# Substitutions in a nanobody against a Novosphingobium (2Fe-2S)-binding protein

The target is a (2Fe-2S)-binding protein from Novosphingobium: MSSKRLDKISDYRRHGFDLQVRCRCGHVGKIDAMALTMRRLADRKSLDMGLLARDLRCSQCGGRDVTCGPI

The starting nanobody, numbered sequentially along its chain, is: QVQLQESGGGLVQPGGSLRLSCAASGRTDGIDTASWFRQAPGKEREFVATARIRSDSTFYADSVQGRFTVSRDNAKNTVYLQMNSLKPEDTAVYYCAISILLGDFFLLAYWGQGTQVTVSS

Predicted complex (target, then binder):
């Protein structure tokens, strides 16, 4: 089984994945890849996953220690 | 529990104008972003325009920049796409999409069924 490259939101969409996000505080969420794309485009922000991930914030604790991956 | 109803498509001559509407009903609190996509026969669905509902942030595909304007009427939960200076290349089925934020980490997308726009002499 080969690894899948998920460098851009479009990679998630192409593989049928949504984004699971997890905060260090234990809060877990699910983000539709296309919905996130629409938001990033409207804000004129990059669709690159590395840059996008740095903008994520947890509403539970306000923290920036949030990771995301495929589900 | 969100329903989208598109309208305003039709047949128009090159250089003409149309205004598409996308009315959202159901659980519409928390709408984050509204977007328009289109799909011509034999082509992949492509992005057209998008707007954040709670701000002035918008973005357009290069092919429609300056000709199309996305706008909204929050009282009617309706998003519009004003299409001016239409070209045969704009012929497509146009889809409305909205995203709804349910809490910080649940961002969902909903799609309409599409409305046909045909630009031809």
């Amino acid at each position: 089984m080969s690894s899948k490259r998920l460098d851009k939101i479009s990679d998630y969409r192409r593989h049928g994945f949504d984004l699971q996000v997890r905060c260090r505080c234990g809060h877990v969420g699910k983000i539709d890849a296309m919905a996130l794309t629409m938001r990033r485009l409207a804000d004129r922000k990059s669709l690159d996953m590395g840059l996008l991930a740095r903008d994520l914030r947890c509403s539970q604790c306000g923290g920036r220690d949030v990771t995301c991956g495929p589900i | 529990q969100v329903q989208l109803q598109e309208s305003g498509g039709g047949l128009v001559q090159p250089g003409g104008s149309l205004r598409l509407s996308c009315a959202a009903s159901g659980r519409t609190d928390g709408i984050d972003t509204a977007s328009w996509f289109r799909q011509a026969p034999g082509k992949e669905r492509e992005f057209v325009a998008t707007a954040r509902i709670r701000s002035d942030s918008t973005f357009y595909a290069d092919s429609v920049q300056g000709r199309f304007t996305v706008s909204r009427d929050n009282a009617k939960n309706t998003v519009y796409l004003q299409m001016n200076s239409l070209k045969p290349e704009d012929t497509a089925v146009y889809y409305c999409a909205i995203s709804i934020l349910l809490g910080d980490f649940f961002l969902l997308a909903y799609w309409g069924q599409g409305t046909q726009v045909t630009v031809s002499s």

All structures and binding effects described here are computed, and none is measured.

Step 1. The substitutions are R52S in the binder's CDR2 loop and F106L in CDR3. R52 forms a salt bridge with target D43 and lies against target R39 and A42, while F106 touches target G29. The pair is predicted to destabilize the complex. No reliable binding pose emerges. Losing the salt bridge is a plausible cause, but the two changes cannot be separated.

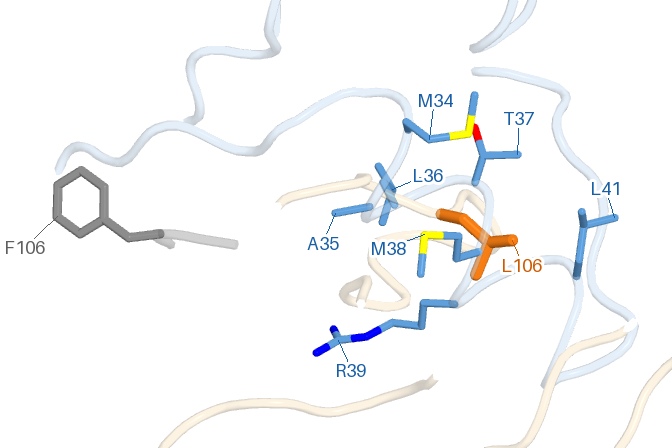
F106L is overlaid on the earlier pose near target M34, A35 and M38, with the old side chain gray, the new one orange and target residues blue. Here and below, any dashes link polar atoms that lie close in one sampled model; the text follows the consensus of the predictions, so the two can differ.

Step 2. L107M changes a CDR3 leucine that contacts target I31 and A35 and shares a backbone hydrogen bond with target D32. The variant is predicted to bind more tightly than the starting design and is carried forward. Methionine keeps those contacts and adds target R39, probably because its longer, flexible chain reaches farther along the helix.

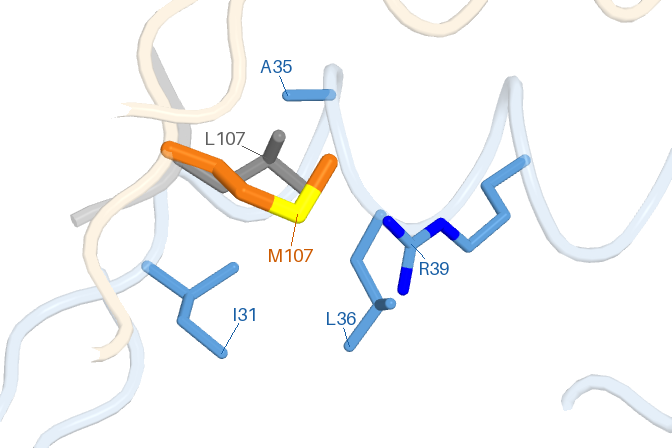
L107M is shown with target I31, A35, L36 and R39.

Step 3. T50L and R52W both alter CDR2, where T50 rests on target L41 and A42 and R52 pairs with target D43. Following these substitutions, the target is expected to be bound far worse than by the best design so far. The variant cannot be placed with confidence. Bulkier side chains may crowd the target helix, and tryptophan cannot supply the salt bridge.

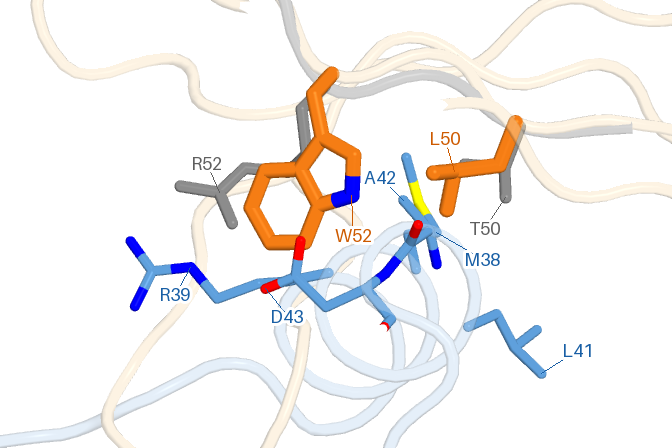
R52W and T50L are overlaid on the earlier pose beside target L41, A42 and D43.

Step 4. F105L, F106N and A109M come together in CDR3. F105 touches target V21, H27 and R57, F106 touches target K30, and A109 touches target A35. The result is a tighter predicted binder, and all three are kept. L105 contacts target V21, H27 and V66, both L105 and N106 hydrogen-bond to the backbone of target K30, and M109 covers target D32, M34 and A35. Binder F47 gains target M38, while binder A97, M107 and W111 lose target M38, R39 and M34, respectively. Better pairing with the target strand and fuller coverage of the helix may both contribute.

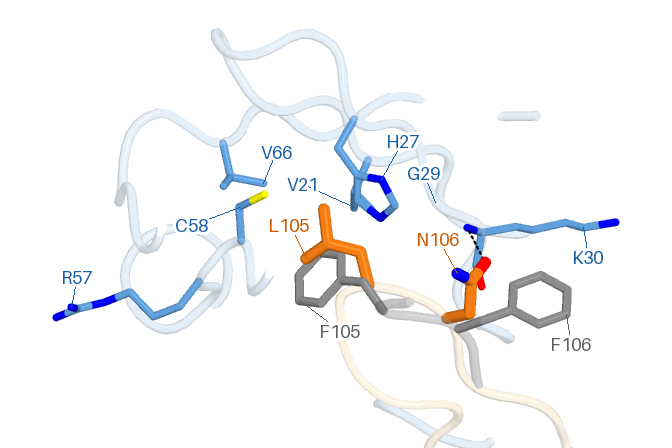
F105L and F106N are shown with target V21, H27, K30 and V66.

Step 5. D104P replaces a CDR3 aspartate that lies against target S59. The predicted stability of the complex is about unchanged, so D104 stays. Proline touches target H27 and Q60 instead, and binder M107 picks up target L36. This position apparently does not require a negative charge.

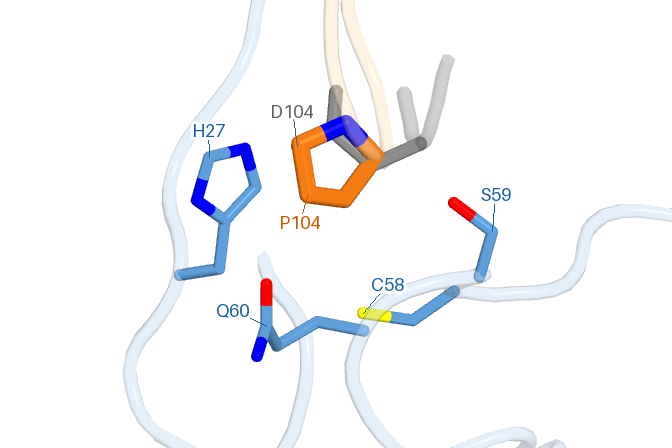
D104P is shown with target H27, C58, S59 and Q60.

Step 6. S99T and L105F alter CDR3. S99 touches target A35, while L105 sits against target V21, H27 and V66 and bonds to the backbone of target K30. The modelled variant binds less tightly than the best design so far. T99 still touches target A35, and F105 spreads over more of the target but lacks the backbone bond. Binder M107 gains target L36, and M109 loses target D32. The extra packing may not repay the lost bond, although S99T could share responsibility.

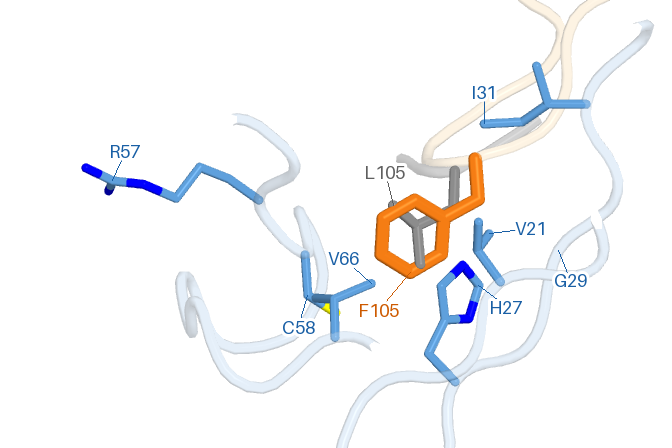
L105F is shown with target V21, H27, R57 and V66.

Step 7. D32S, T58A and L105S span all three CDRs. Binder D32 forms a salt bridge with target R39, the T58 backbone hydrogen-bonds to target R44, and L105 contacts the patch around target V21 and V66. After these substitutions, the target is predicted to be bound far worse, with no dependable pose. Removing a charge pair and a hydrophobic contact together is a likely explanation.

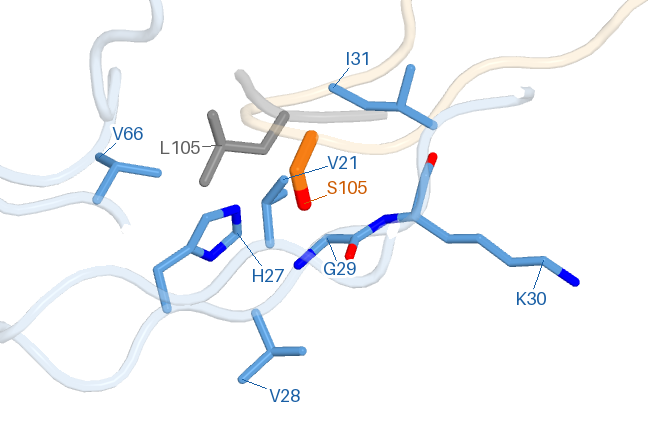
L105S is overlaid on the earlier pose among target V21, H27, K30 and V66.

Step 8. D32Q replaces the binder's salt-bridge partner for target R39, and L105F replaces the leucine beside target V21, H27 and V66. This gives a far looser predicted binder than the best design so far. Its pose is uncertain. The drop exceeds that of step 6, which also includes L105F, suggesting that neutral glutamine is a poor stand-in for aspartate.

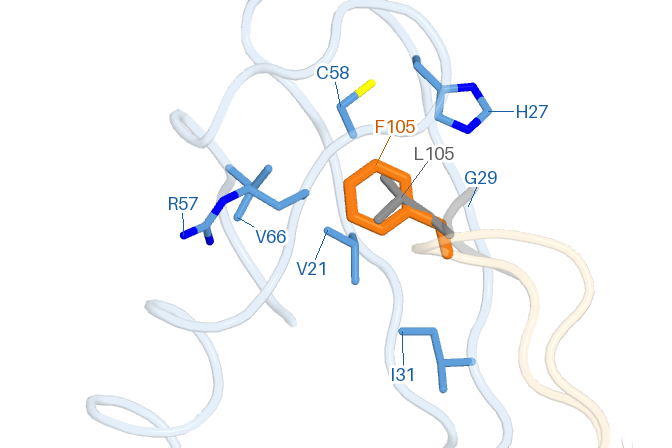
L105F is shown with target V21, H27, C58 and V66.

Step 9. F59M changes a CDR2 ring that rests on target L41 and R44. It leaves the computed stability of the complex about the same and is not adopted. Methionine reaches both residues, though binder D104 loses its packing against target S59. A flexible hydrophobic chain seems to serve here as well as a ring.

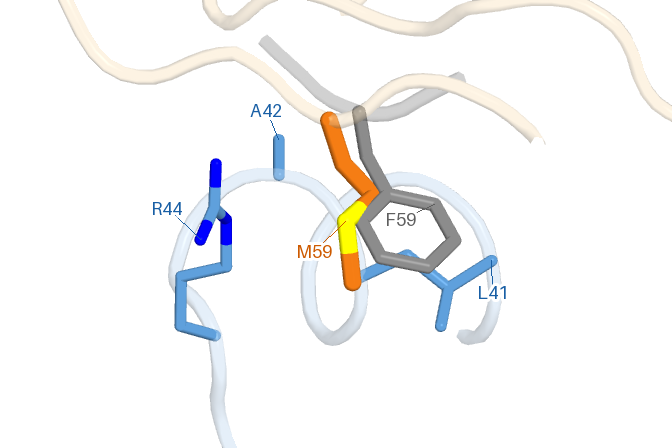
F59M is shown with target L41, A42 and R44.

Step 10. T58I alters the CDR2 residue whose backbone hydrogen-bonds to target R44. The variant is predicted to bind about as tightly as the best design so far, and T58 is retained. The bond persists, presumably because a main-chain interaction depends little on this side chain.

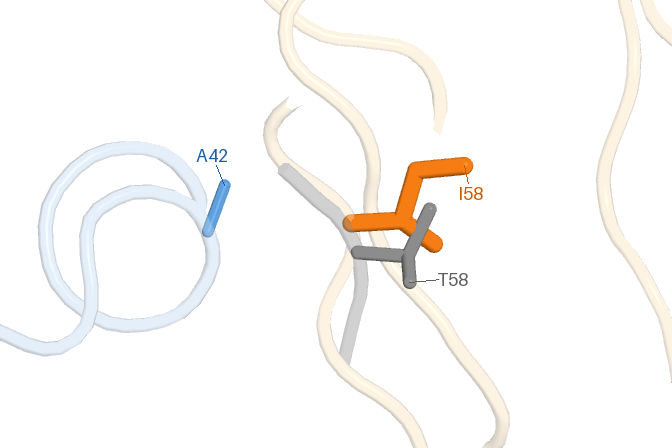
T58I is shown with target A42.

Step 11. I31L in the binder's CDR1 accompanies D104P. Binder I31 has no consistent target contact, and D104 touches target S59. With both substitutions, the target is expected to be bound about as well as before, and neither is kept. L31 also makes no lasting contact, while P104 touches target H27 and Q60 and hydrogen-bonds through its backbone to target S59. These added contacts bring no evident gain.

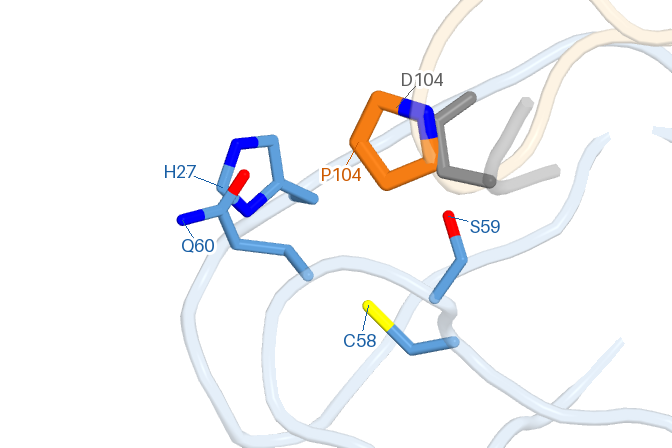
D104P is shown beside target H27, S59 and Q60.

Step 12. T50F replaces a small CDR2 residue lying against target M38, L41 and A42. The resulting nanobody is a far looser predicted binder, and no convincing pose is found. Because this substitution stands alone, the loss belongs to position 50. There is probably too little room against the helix for a ring, and crowding would also fit T50L in step 3.

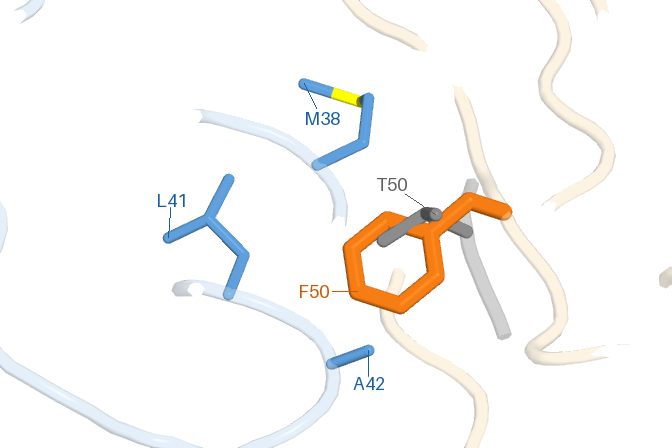
T50F is shown with target M38, L41 and A42.

Step 13. D32A is combined with L101I and L108F in CDR3. Binder D32 pairs with target R39, which L101 only grazes, and L108 brushes target D32 and A35. The set is predicted to destabilize the complex greatly, leaving no trustworthy pose. As in steps 7 and 8, a large loss accompanies removal of binder D32. This points to its salt bridge, though none of these steps isolates it.

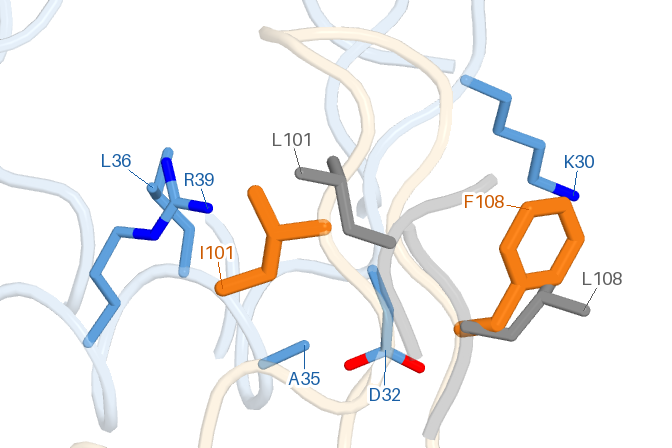
L108F and L101I are overlaid on the earlier pose near target D32, A35 and R39.

Step 14. S35D changes a CDR1 serine touching target M38, and F59P replaces the ring on target L41 and R44. The modelled variant binds far less tightly than the best design so far. D35 still meets target M38, but P59 touches only target A42. Binder T58 loses its bond to target R44, and D104 its packing against target S59. Burying a charge beside methionine may be costly, and proline may distort CDR2.

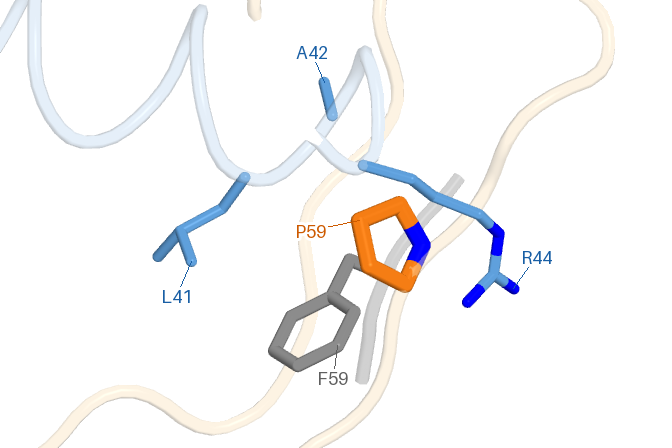
F59P is shown with target L41, A42 and R44.

Step 15. D104P and L105W change neighbours in CDR3. D104 touches target S59, and L105 contacts target V21, H27 and V66. Following the pair, the target is predicted to be bound worse. P104 keeps its neighbour, target S59, while W105 packs broadly and bonds to the backbone of target R57. However, binder residues 105, 106 and 107 all lose their hydrogen bonds to target K30. Since D104P alone changes little, tryptophan is the likely cause, perhaps by prying the loop from the strand.

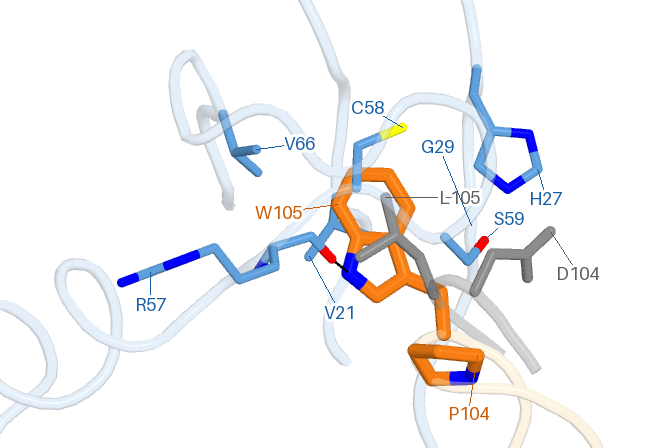
L105W and D104P are shown with target V21, H27, R57 and S59.

Step 16. L101D and M109F both lie in CDR3. L101 hardly reaches target R39, and M109 covers target D32, M34 and A35. The product is a tighter predicted binder and becomes the best design so far. D101 forms a salt bridge with target R39, and F109 adds target M38. Binder L105 gains target L56, M107 regains target R39, and D104 trades packing against target S59 for a backbone hydrogen bond to target H27. Charge pairing and fuller helix packing may both help.

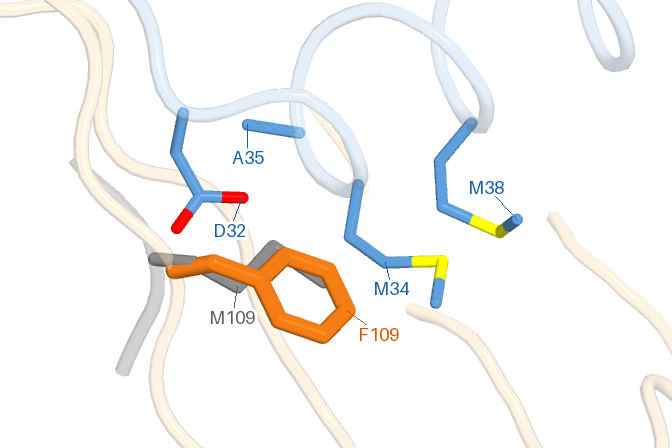
M109F is shown with target D32, M34, A35 and M38.

Step 17. S57G in CDR2 joins L105F and F109L. S57 skims target A42 and D43, L105 contacts target V21, L56, C58 and V66, and F109 covers target D32, M34, A35 and M38. Together they are predicted to destabilize the complex severely. Without a reliable pose, contacts cannot explain the loss, though a floppier CDR2, crowding at 105 or reduced packing at 109 could contribute.

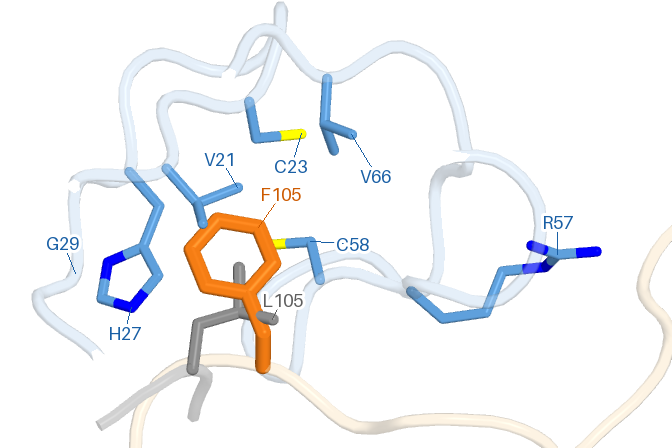
L105F is shown with target V21, C23, H27 and V66.

The best design overall comes from step 16 and is predicted to bind far better than the start. It carries L101D, F105L, F106N, L107M and A109F: QVQLQESGGGLVQPGGSLRLSCAASGRTDGIDTASWFRQAPGKEREFVATARIRSDSTFYADSVQGRFTVSRDNAKNTVYLQMNSLKPEDTAVYYCAISIDLGDLNMLFYWGQGTQVTVSS

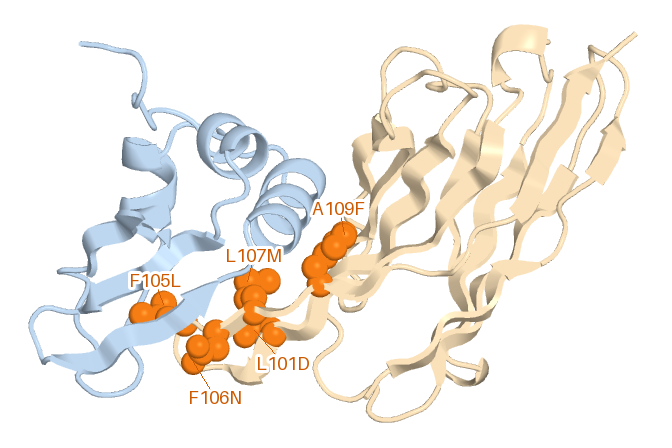
The final complex is shown with the target pale blue, the binder pale orange and side chains that differ from the start as orange spheres.

Along the target helix, the predictions favor acidic residues at binder positions 32 and 101 for target R39, and arginine at 52 for target D43. They also favor hydrophobic coverage by binder M107 and F109, alongside framework F37 and F47, with small, uncharged residues at binder 35 and 50. At the target strand, they favor binder L105 and N106, which join M107 in hydrogen-bonding to the backbone of target K30.

Binder positions 31, 58 and 104 tolerate the replacements tried, and 59 accepts methionine. The predictions argue against bulk at 50 and, on evidence from combined substitutions, against removing the charge at 32, placing serine or an aromatic ring at 105, or pairing aspartate at 35 with proline at 59. They favor added packing where it preserves the salt bridges and backbone hydrogen bonds.